# Editing a nanobody against the response regulator MtrA

The starting design is a nanobody (VHH) that lies across two helices and the adjoining loops of the DNA-binding response regulator MtrA, from Bacteria candidate phyla. All structures and outcomes here are a model's predictions, and none comes from an experiment.

Target sequence, possibly a single domain: MNNKLIFIVDDEPAICRLMRILLEDTGYDIKEFHNGAELMEELLHSALPELVLLDIMLPGMNGYDICRFIKNDPALKQIKVLLFSALSENEMKGKAETSGADAYFSKNIELEYLREKIVTAINPQL

Starting design: QVQLQESGGGLVQAGGSLRLSCAASGSDIRNSAVGWYRQAPGKQREFVAISRGGSILYAGSVKGRFTISRDNAKNTVYLQMNSLEPEDTAVYYCNVMQPGGQYWGQGTQVTVSA

This is the structural model for those sequences.
């Protein structure tokens, strides 16, 4: 069985490290990005991830626009996109749904619940 | 394998407009991701716009003022720049991304005076 790939996109390195630790026992390869431009360069000419965990508030570019780009591209739209932010879920709801995101979460939820949501998104039949 | 030639840069007053062109040769770019980046003096190259398959993404600083487009018959990418500000002063680079790699043009200078 080949390892699957998850991208974590957040401009705070501590958040990226936390997510890597949270997911370390899943068997997925983790790649971290700290801005939207780095992410887009990887998506447009490298191997594709199964899931992108995407911060909404990135410098110079917002995660809703990135998600919309991914979901509107025939070569990328199969990628699961989970948005997350310090915003509440109520504040995200309209824009997250319009962006085509597969799910969205506040960063303020408990870590095990966040892990459960991520694992369910990459394998919904379990 | 793709060679890119930018043109259309120049000096313009704030509030003005310019249209940049990027002619591609050596490969058909119809299905490629194409984009524009810029580099101001003393700064890192930064993302401006990307287009693939009808999907478009802009940097927040140019959204609403700049428009990326392409003419597939001419194998050419454009950047229409409106409401230019002095902060838009930079060398603008055309970029094409294909499975075999990225290709860059030589750049065209845009200078926006107050």
């Amino acid at each position: 069985m080949n390892n699957k790939l998850i991208f974590i996109v957040d401009d705070e390195p501590a958040i990226c490290r936390l997510m890597r630790i949270l997911l370390e026992d899943t068997g997925y390869d983790i790649k971290e990005f700290h801005n939207g431009a780095e992410l887009m360069e990887e998506l447009l000419h490298s191997a594709l991830p199964e899931l992108v965990l995407l911060d909404i508030m990135l410098p110079g570019m917002n995660g809703y626009d990135i998600c919309r780009f991914i979901k509107n591209d025939p070569a990328l739209k199969q990628i699961k996109v989970l948005l997350f932010s310090a915003l509440s879920e109520n504040e995200m709801k309209g824009k997250a749904e319009t962006s085509g995101a597969d799910a969205y979460f506040s960063k303020n939820i408990e870590l095990e619940y966040l892990r459960e949501k991520i694992v369910t998104a990459i394998n919904p039949q379990l | 394998q793709v060679q890119l030639q930018e043109s259309g840069g120049g000096l313009v007053q704030a509030g003005g407009s310019l249209r940049l062109s990027c002619a591609a040769s050596g490969s058909d770019i119809r299905n490629s991701a194409v984009g524009w980046y810029r580099q101001a003096p003393g700064k890192q190259r930064e993302f401006v716009a990307i287009s693939r398959g009808g999907s478009i993404l802009y940097a927040g600083s140019v959204k609403g003022r700049f428009t990326i487009s392409r003419d597939n018959a001419k194998n050419t990418v454009y950047l229409q720049m409106n409401s230019l500000e002095p902060e838009d002063t930079a060398v603008y680079y055309c970029n094409v991304m294909q499975p075999g790699g990225q290709y860059w043009g030589q750049g065209t200078q845009v200078t926006v005076s107050a």

Residues are numbered sequentially along each chain, not by an antibody scheme.

The binder's Ala33 in CDR1, Ile50 and Leu57 in CDR2, Met97 in CDR3 and framework Phe47 cover a hydrophobic target patch that includes Met40, Leu44, Met61 and Phe69. Around it, binder Arg52 and Lys63 form salt bridges with target Asp73 and Asp65, respectively. Binder Tyr37 hydrogen-bonds to target Glu41, and a backbone hydrogen bond joins the Gly60 residues of the two chains.

## 1. Gln98Arg

Binder Gln98, in CDR3, only grazes target His45. With arginine there, predicted binding is about the same, and the starting design stays. Arg98 brushes target Leu44 and His45, probably too lightly for its length or charge to matter much.

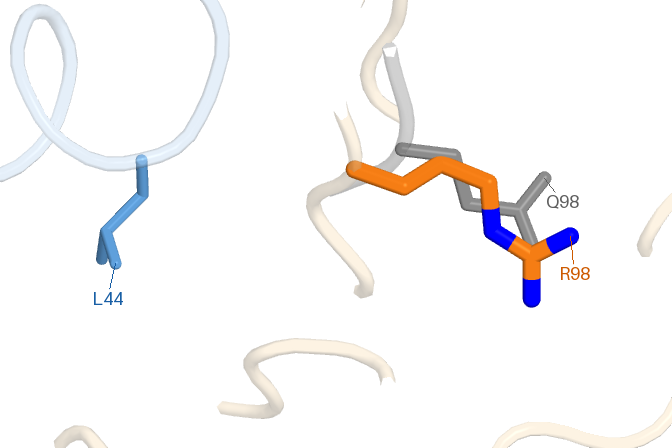
Gln98Arg beside target Leu44, with the old side chain in gray, the new one in orange and the target in blue. Dashes in these pictures mark polar contacts in a single prediction; only those that persist from model to model count as bonds in the text.

## 2. Leu57Lys + Ala59Gln

In CDR2, Leu57 nestles among target Met40, Met61, Asp65, Ile66 and Phe69, while Ala59 just reaches target Gly60. The variant is far less likely to bind, by the model, and has no reliable pose. Burying a charged lysine in mostly nonpolar surroundings is a plausible cause, though the glutamine may contribute.

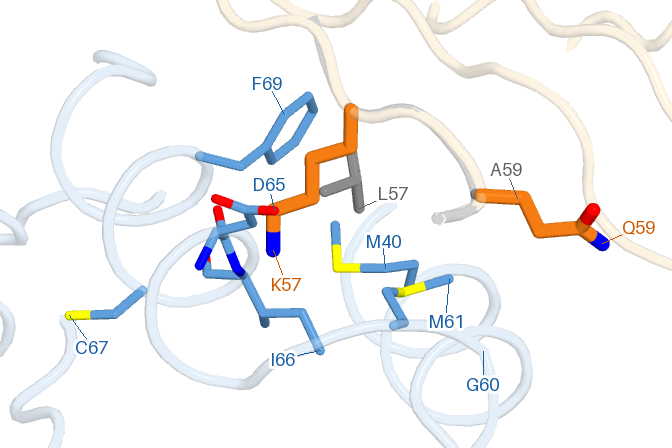
Leu57Lys + Ala59Gln laid onto the earlier pose, near target Met40, Gly60, Met61, Asp65, Ile66 and Phe69.

## 3. Ala33Leu + Gln102Ser

Ala33 in CDR1 rests against target Leu44, and Gln102 in CDR3 skims target Glu41 and His45. The predicted effect is strongly negative, and the model cannot place the binder with confidence. Leucine may be too large for the space alanine fills, but this trial does not separate the two edits.

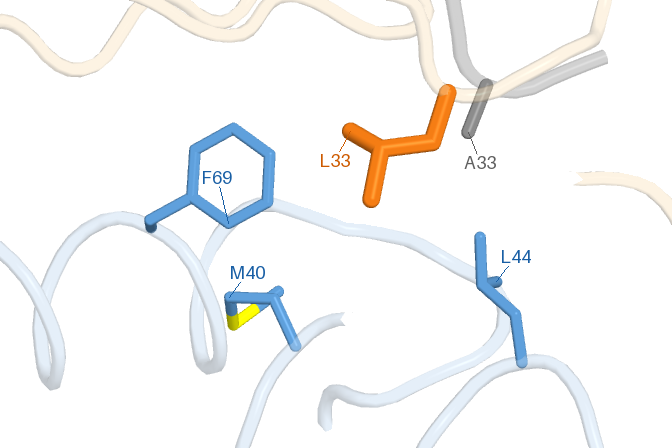
Ala33Leu with target Met40, Leu44 and Phe69.

## 4. Ile50Val

Ile50 in CDR2 spans target Leu44 and Phe69. Shortening it to valine gives a poorer predicted binder. Val50 still meets Phe69 but no longer packs against Leu44, and binder Tyr37 loses its hydrogen bond to target Glu41. Isoleucine's extra carbon seems to help it reach both helices.

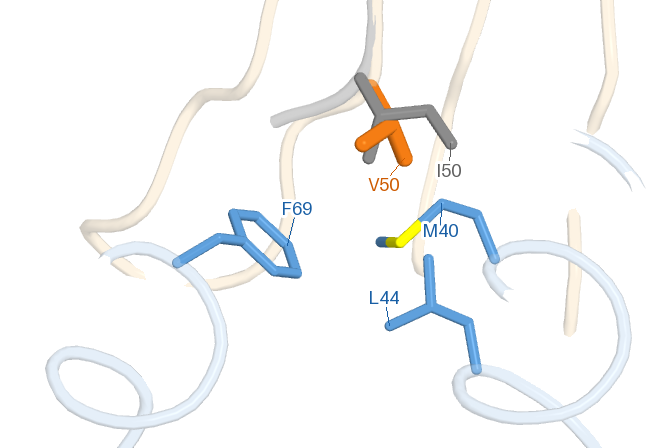
Ile50Val with target Met40, Leu44 and Phe69.

## 5. Ser55Thr

Ser55 in CDR2 lies against target Phe69 and hydrogen-bonds to the backbone of target Asn72. The predicted effect of threonine is roughly neutral, so the edit is not kept.

Thr55 retains the Phe69 contact without the hydrogen bond. Elsewhere, binder Tyr37 gains packing against target Glu41 and binder Gln102 bonds to target His45, while binder Arg52 loses its packing against target Leu44. These gains and losses may cancel.

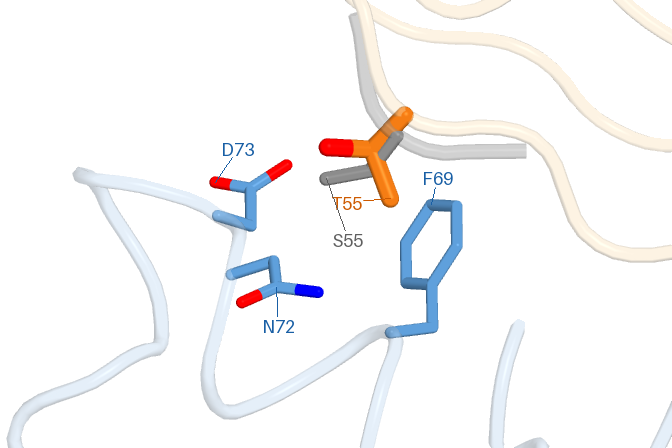
Ser55Thr with target Phe69, Asn72 and Asp73.

## 6. Arg52Ile + Ser55Asp

Arg52 in CDR2 leans on target Leu44 and pairs with Asp73, while binder Ser55 meets target Phe69 and Asn72. This variant is a far poorer predicted binder, with no dependable pose. The edits remove a positive charge and add a negative one near Asp73, which could turn attraction into repulsion.

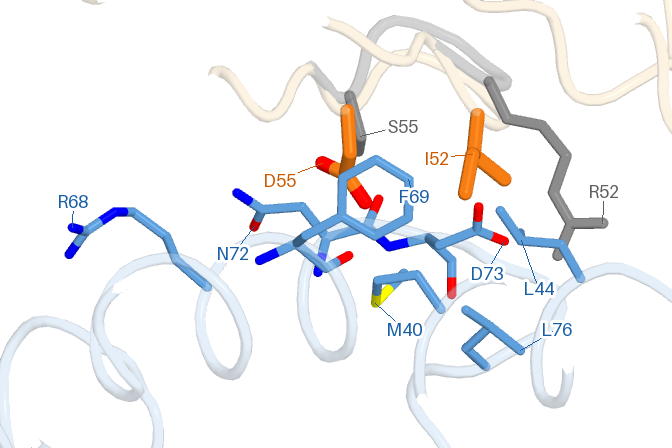
Arg52Ile + Ser55Asp laid onto the earlier pose, near target Leu44, Arg68, Phe69, Asn72 and Asp73.

## 7. Arg52Gln + Ser55Ala

Neutral side chains now replace Arg52, the partner of target Asp73, and Ser55, the partner of the target's Asn72 backbone. By the model, binding becomes much less likely, and the new contacts are uncertain. No acid is added here, so losing the original polar links may be enough to explain the result.

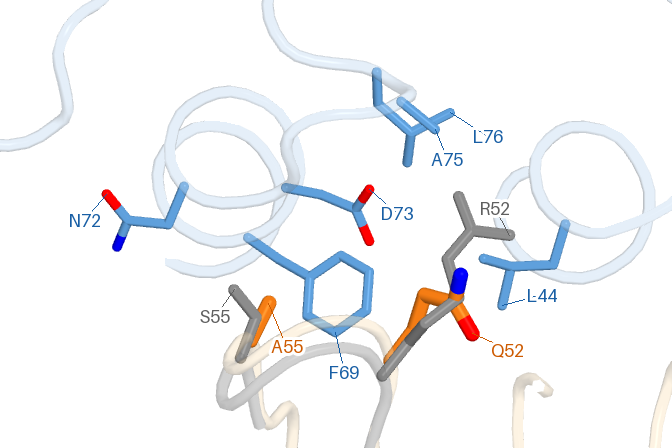
Arg52Gln + Ser55Ala laid onto the earlier pose, near target Leu44, Phe69, Asn72 and Asp73.

## 8. Arg52Thr + Ser55Leu

A short threonine replaces the arginine that reaches target Leu44 and Asp73, and a hydrophobic leucine replaces the serine beside target Phe69. The predicted effect is large and negative, with no convincing placement of the binder. Loss of the Arg52 salt bridge is a likely cause shared with trials 6 and 7, although each also removes Ser55.

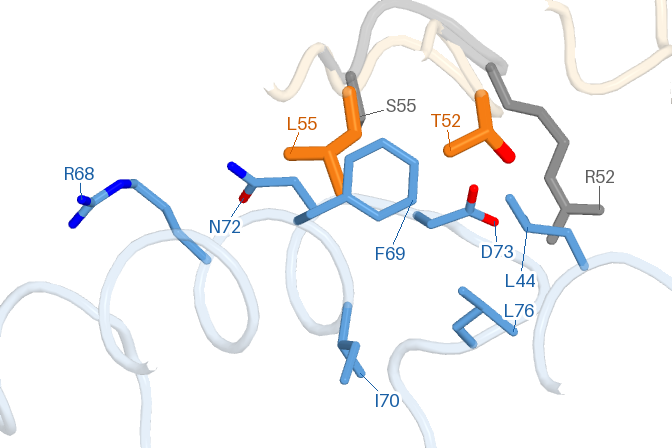
Arg52Thr + Ser55Leu laid onto the earlier pose, near target Leu44, Arg68, Phe69, Asn72 and Asp73.

## 9. Leu57Met + Pro99Tyr

Leu57 sits in the target patch around Met61 and Phe69, whereas Pro99 in CDR3 has no lasting target contact. The pair makes a much poorer predicted binder whose pose is unresolved. Flexible methionine may fit less well than branched leucine, or replacing proline may reshape CDR3.

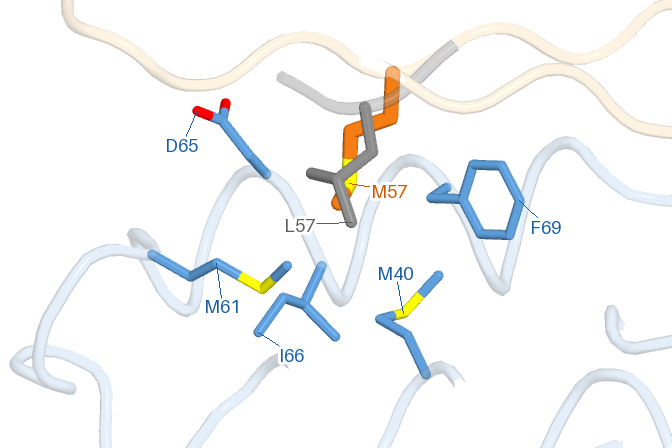
Leu57Met with target Met40, Met61, Asp65, Ile66 and Phe69.

## 10. Ser55Asn

Ser55, which touches target Phe69 and bonds to the Asn72 backbone, trades its hydroxyl for an amide. The variant is more likely to bind, by the model, and becomes the best design so far.

Asn55 packs against Phe69 and hydrogen-bonds to that residue's backbone instead. The longer side chain may find better bonding geometry near the end of this helix. Binder Arg52 stops packing against target Leu44 but keeps its salt bridge.

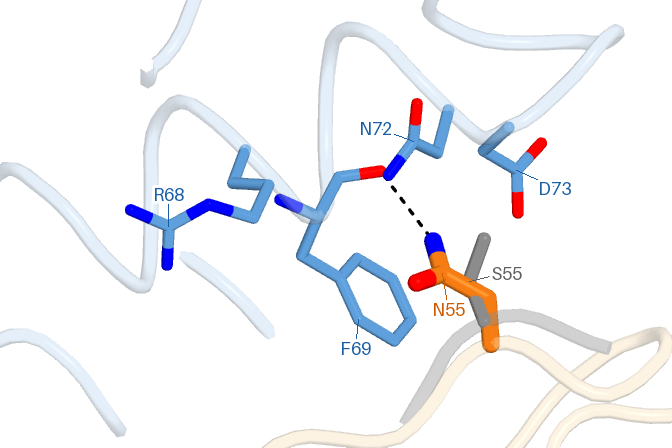
Ser55Asn with target Arg68, Phe69, Asn72 and Asp73.

## 11. Asn55Lys + Ile56Leu

Asn55 holds target Phe69 through packing and a hydrogen bond, and its CDR2 neighbor Ile56 only brushes that residue. The predicted effect is sharply negative, leaving no trustworthy pose. Lysine probably cannot reproduce the amide's bond and may be repelled by target Arg68, though a cost from Leu56 cannot be excluded.

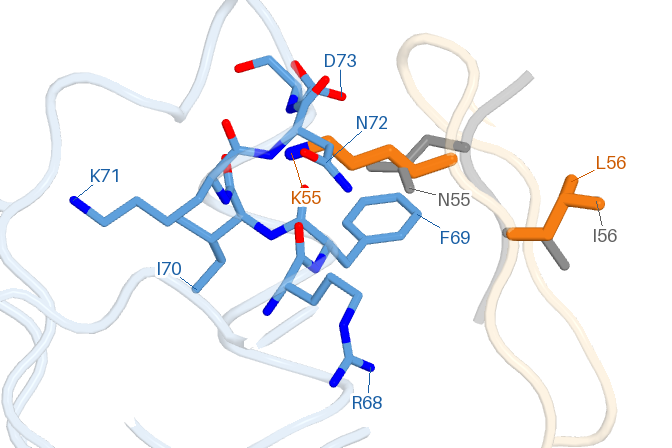
Asn55Lys + Ile56Leu laid onto the earlier pose, near target Arg68, Phe69, Lys71, Asn72 and Asp73.

## 12. Ile50Leu + Arg52Pro

Ile50 contacts target Leu44 and Phe69, and binder Arg52 pairs with target Asp73. The model finds this variant far less likely to bind than the best design so far and cannot settle on a pose. Proline cannot form the salt bridge and may distort CDR2, while leucine's different branching could also disturb the packing.

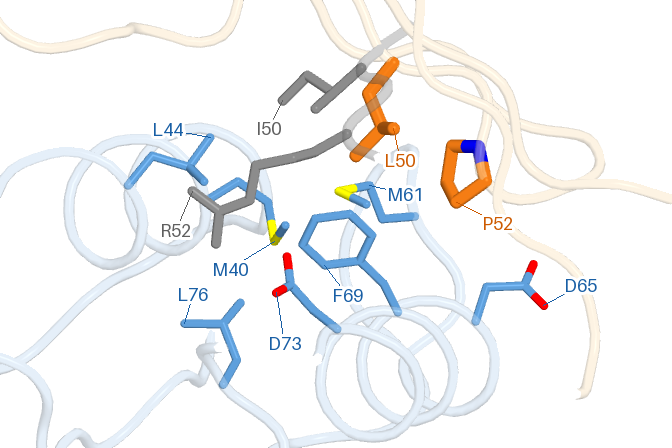
Ile50Leu + Arg52Pro near target Met40, Leu44, Phe69 and Asp73.

## 13. Leu57Ser + Tyr58Asp

Leu57 lies among target Met40, Met61, Asp65, Ile66 and Phe69, and the next CDR2 residue, Tyr58, grazes Met61. The result is a far poorer predicted binder, with no reliable contacts to inspect. Small, polar serine would probably leave the patch poorly covered, and the new aspartate may add a penalty near target Asp65.

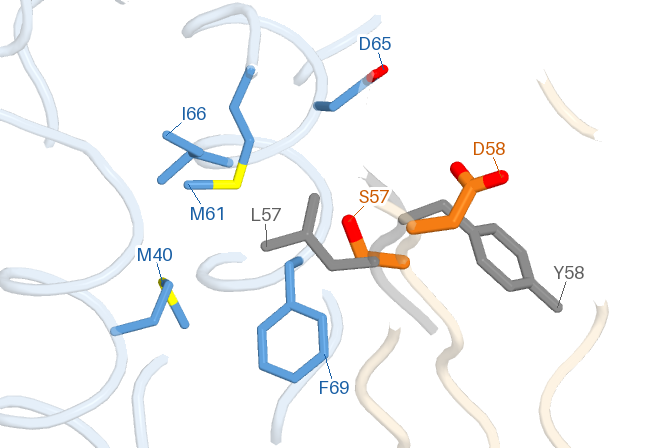
Leu57Ser + Tyr58Asp laid onto the earlier pose, near target Met40, Met61, Asp65, Ile66 and Phe69.

## 14. Gln98Arg + Gly101Ala

In CDR3 of the best design so far, Gln98 lightly touches target Leu44 and His45, and binder Gly101 skims His45. Together the edits have a positive predicted effect, and both are carried forward with Asn55.

The new residues make the same faint contacts, which do not explain the gain. Gln98Arg alone changes little in trial 1, so alanine may help by restricting a flexible loop. However, Gly101Ala is not tested alone, and the surrounding design now differs.

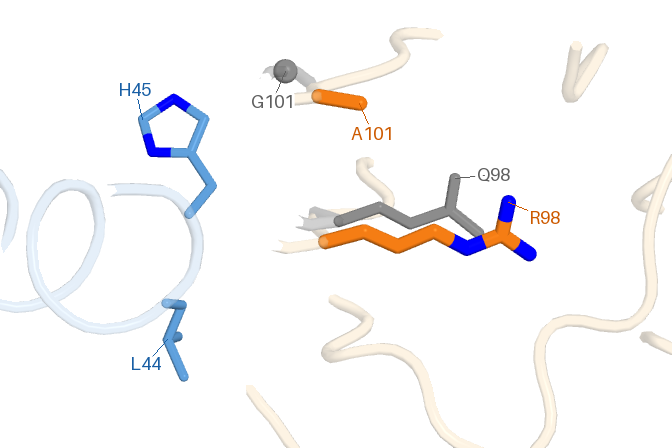
Gln98Arg + Gly101Ala with target Leu44 and His45.

## 15. Tyr58Phe + Met97Ile

Tyr58 makes marginal contact with target Met61, while Met97 in CDR3 presses against target Glu41 and Leu44. This pair yields a better predicted binder, which takes over as the best design so far.

Phe58 still only grazes Met61, whereas Ile97 packs against target Leu44 and His45. A stiffer, branched side chain may suit that stretch of helix, but removing the tyrosine hydroxyl could also contribute.

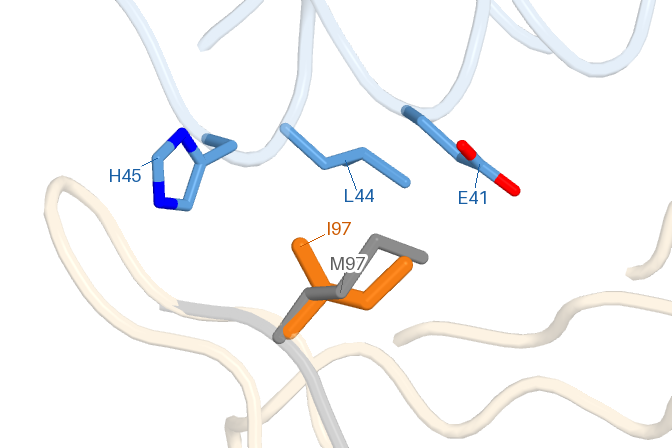
Met97Ile with target Glu41, Leu44 and His45.

## 16. Asn55Phe

An aromatic ring replaces Asn55, which rests on target Phe69 and bonds to its backbone. Binding is less likely, by the model, so asparagine stays. Phe55 packs against target Phe69 and Asn72, but its side chain cannot make the hydrogen bond. The added packing apparently does not make up for the amide's fit at this polar edge.

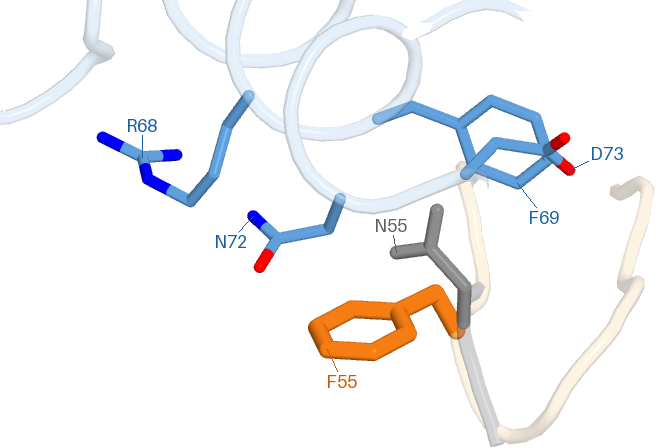
Asn55Phe with target Arg68, Phe69, Asn72 and Asp73.

## The final design and what MtrA wants

The overall best design comes from trial 15 and carries Ser55Asn + Tyr58Phe + Met97Ile + Gln98Arg + Gly101Ala. It is a far better predicted binder than the start. In its confidently modelled interface, the backbones of binder Gly100 and Ala101 also hydrogen-bond to target His45.

Final design: QVQLQESGGGLVQAGGSLRLSCAASGSDIRNSAVGWYRQAPGKQREFVAISRGGNILFAGSVKGRFTISRDNAKNTVYLQMNSLEPEDTAVYYCNVIRPGAQYWGQGTQVTVSA

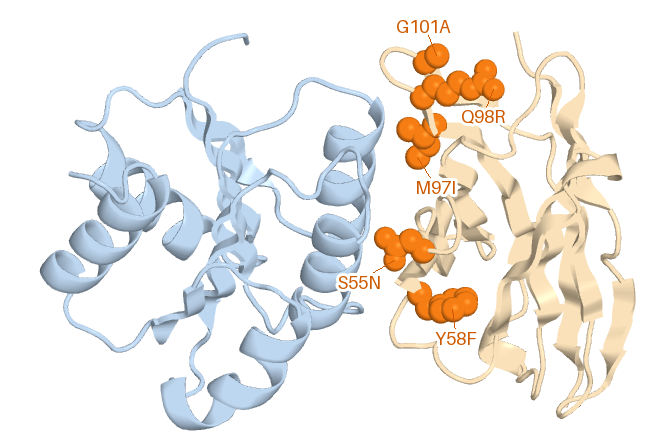
The final complex, with the target in pale blue, the binder in pale orange and side chains that differ from the start as orange spheres.

The predictions favor closely fitted hydrophobic side chains over target Met40, Leu44, Met61 and Phe69. On the binder, that means a small Ala33, an aromatic Phe47 and branched Ile50, Leu57 and Ile97. Of these, only position 50 is tested alone, and isoleucine is preferred to valine.

Around that center, the favored design keeps positive Arg52 and Lys63 opposite target Asp73 and Asp65, Tyr37 opposite target Glu41, and backbone hydrogen bonds to target Gly60 and His45. At binder position 55, the predictions prefer asparagine, which reaches the target's Phe69 backbone.

They disfavor shortening binder Ile50 or replacing Asn55 with phenylalanine. With less certainty, because the edits come in pairs, they also argue against removing Arg52, enlarging Ala33, placing a charge at position 55 or replacing Leu57.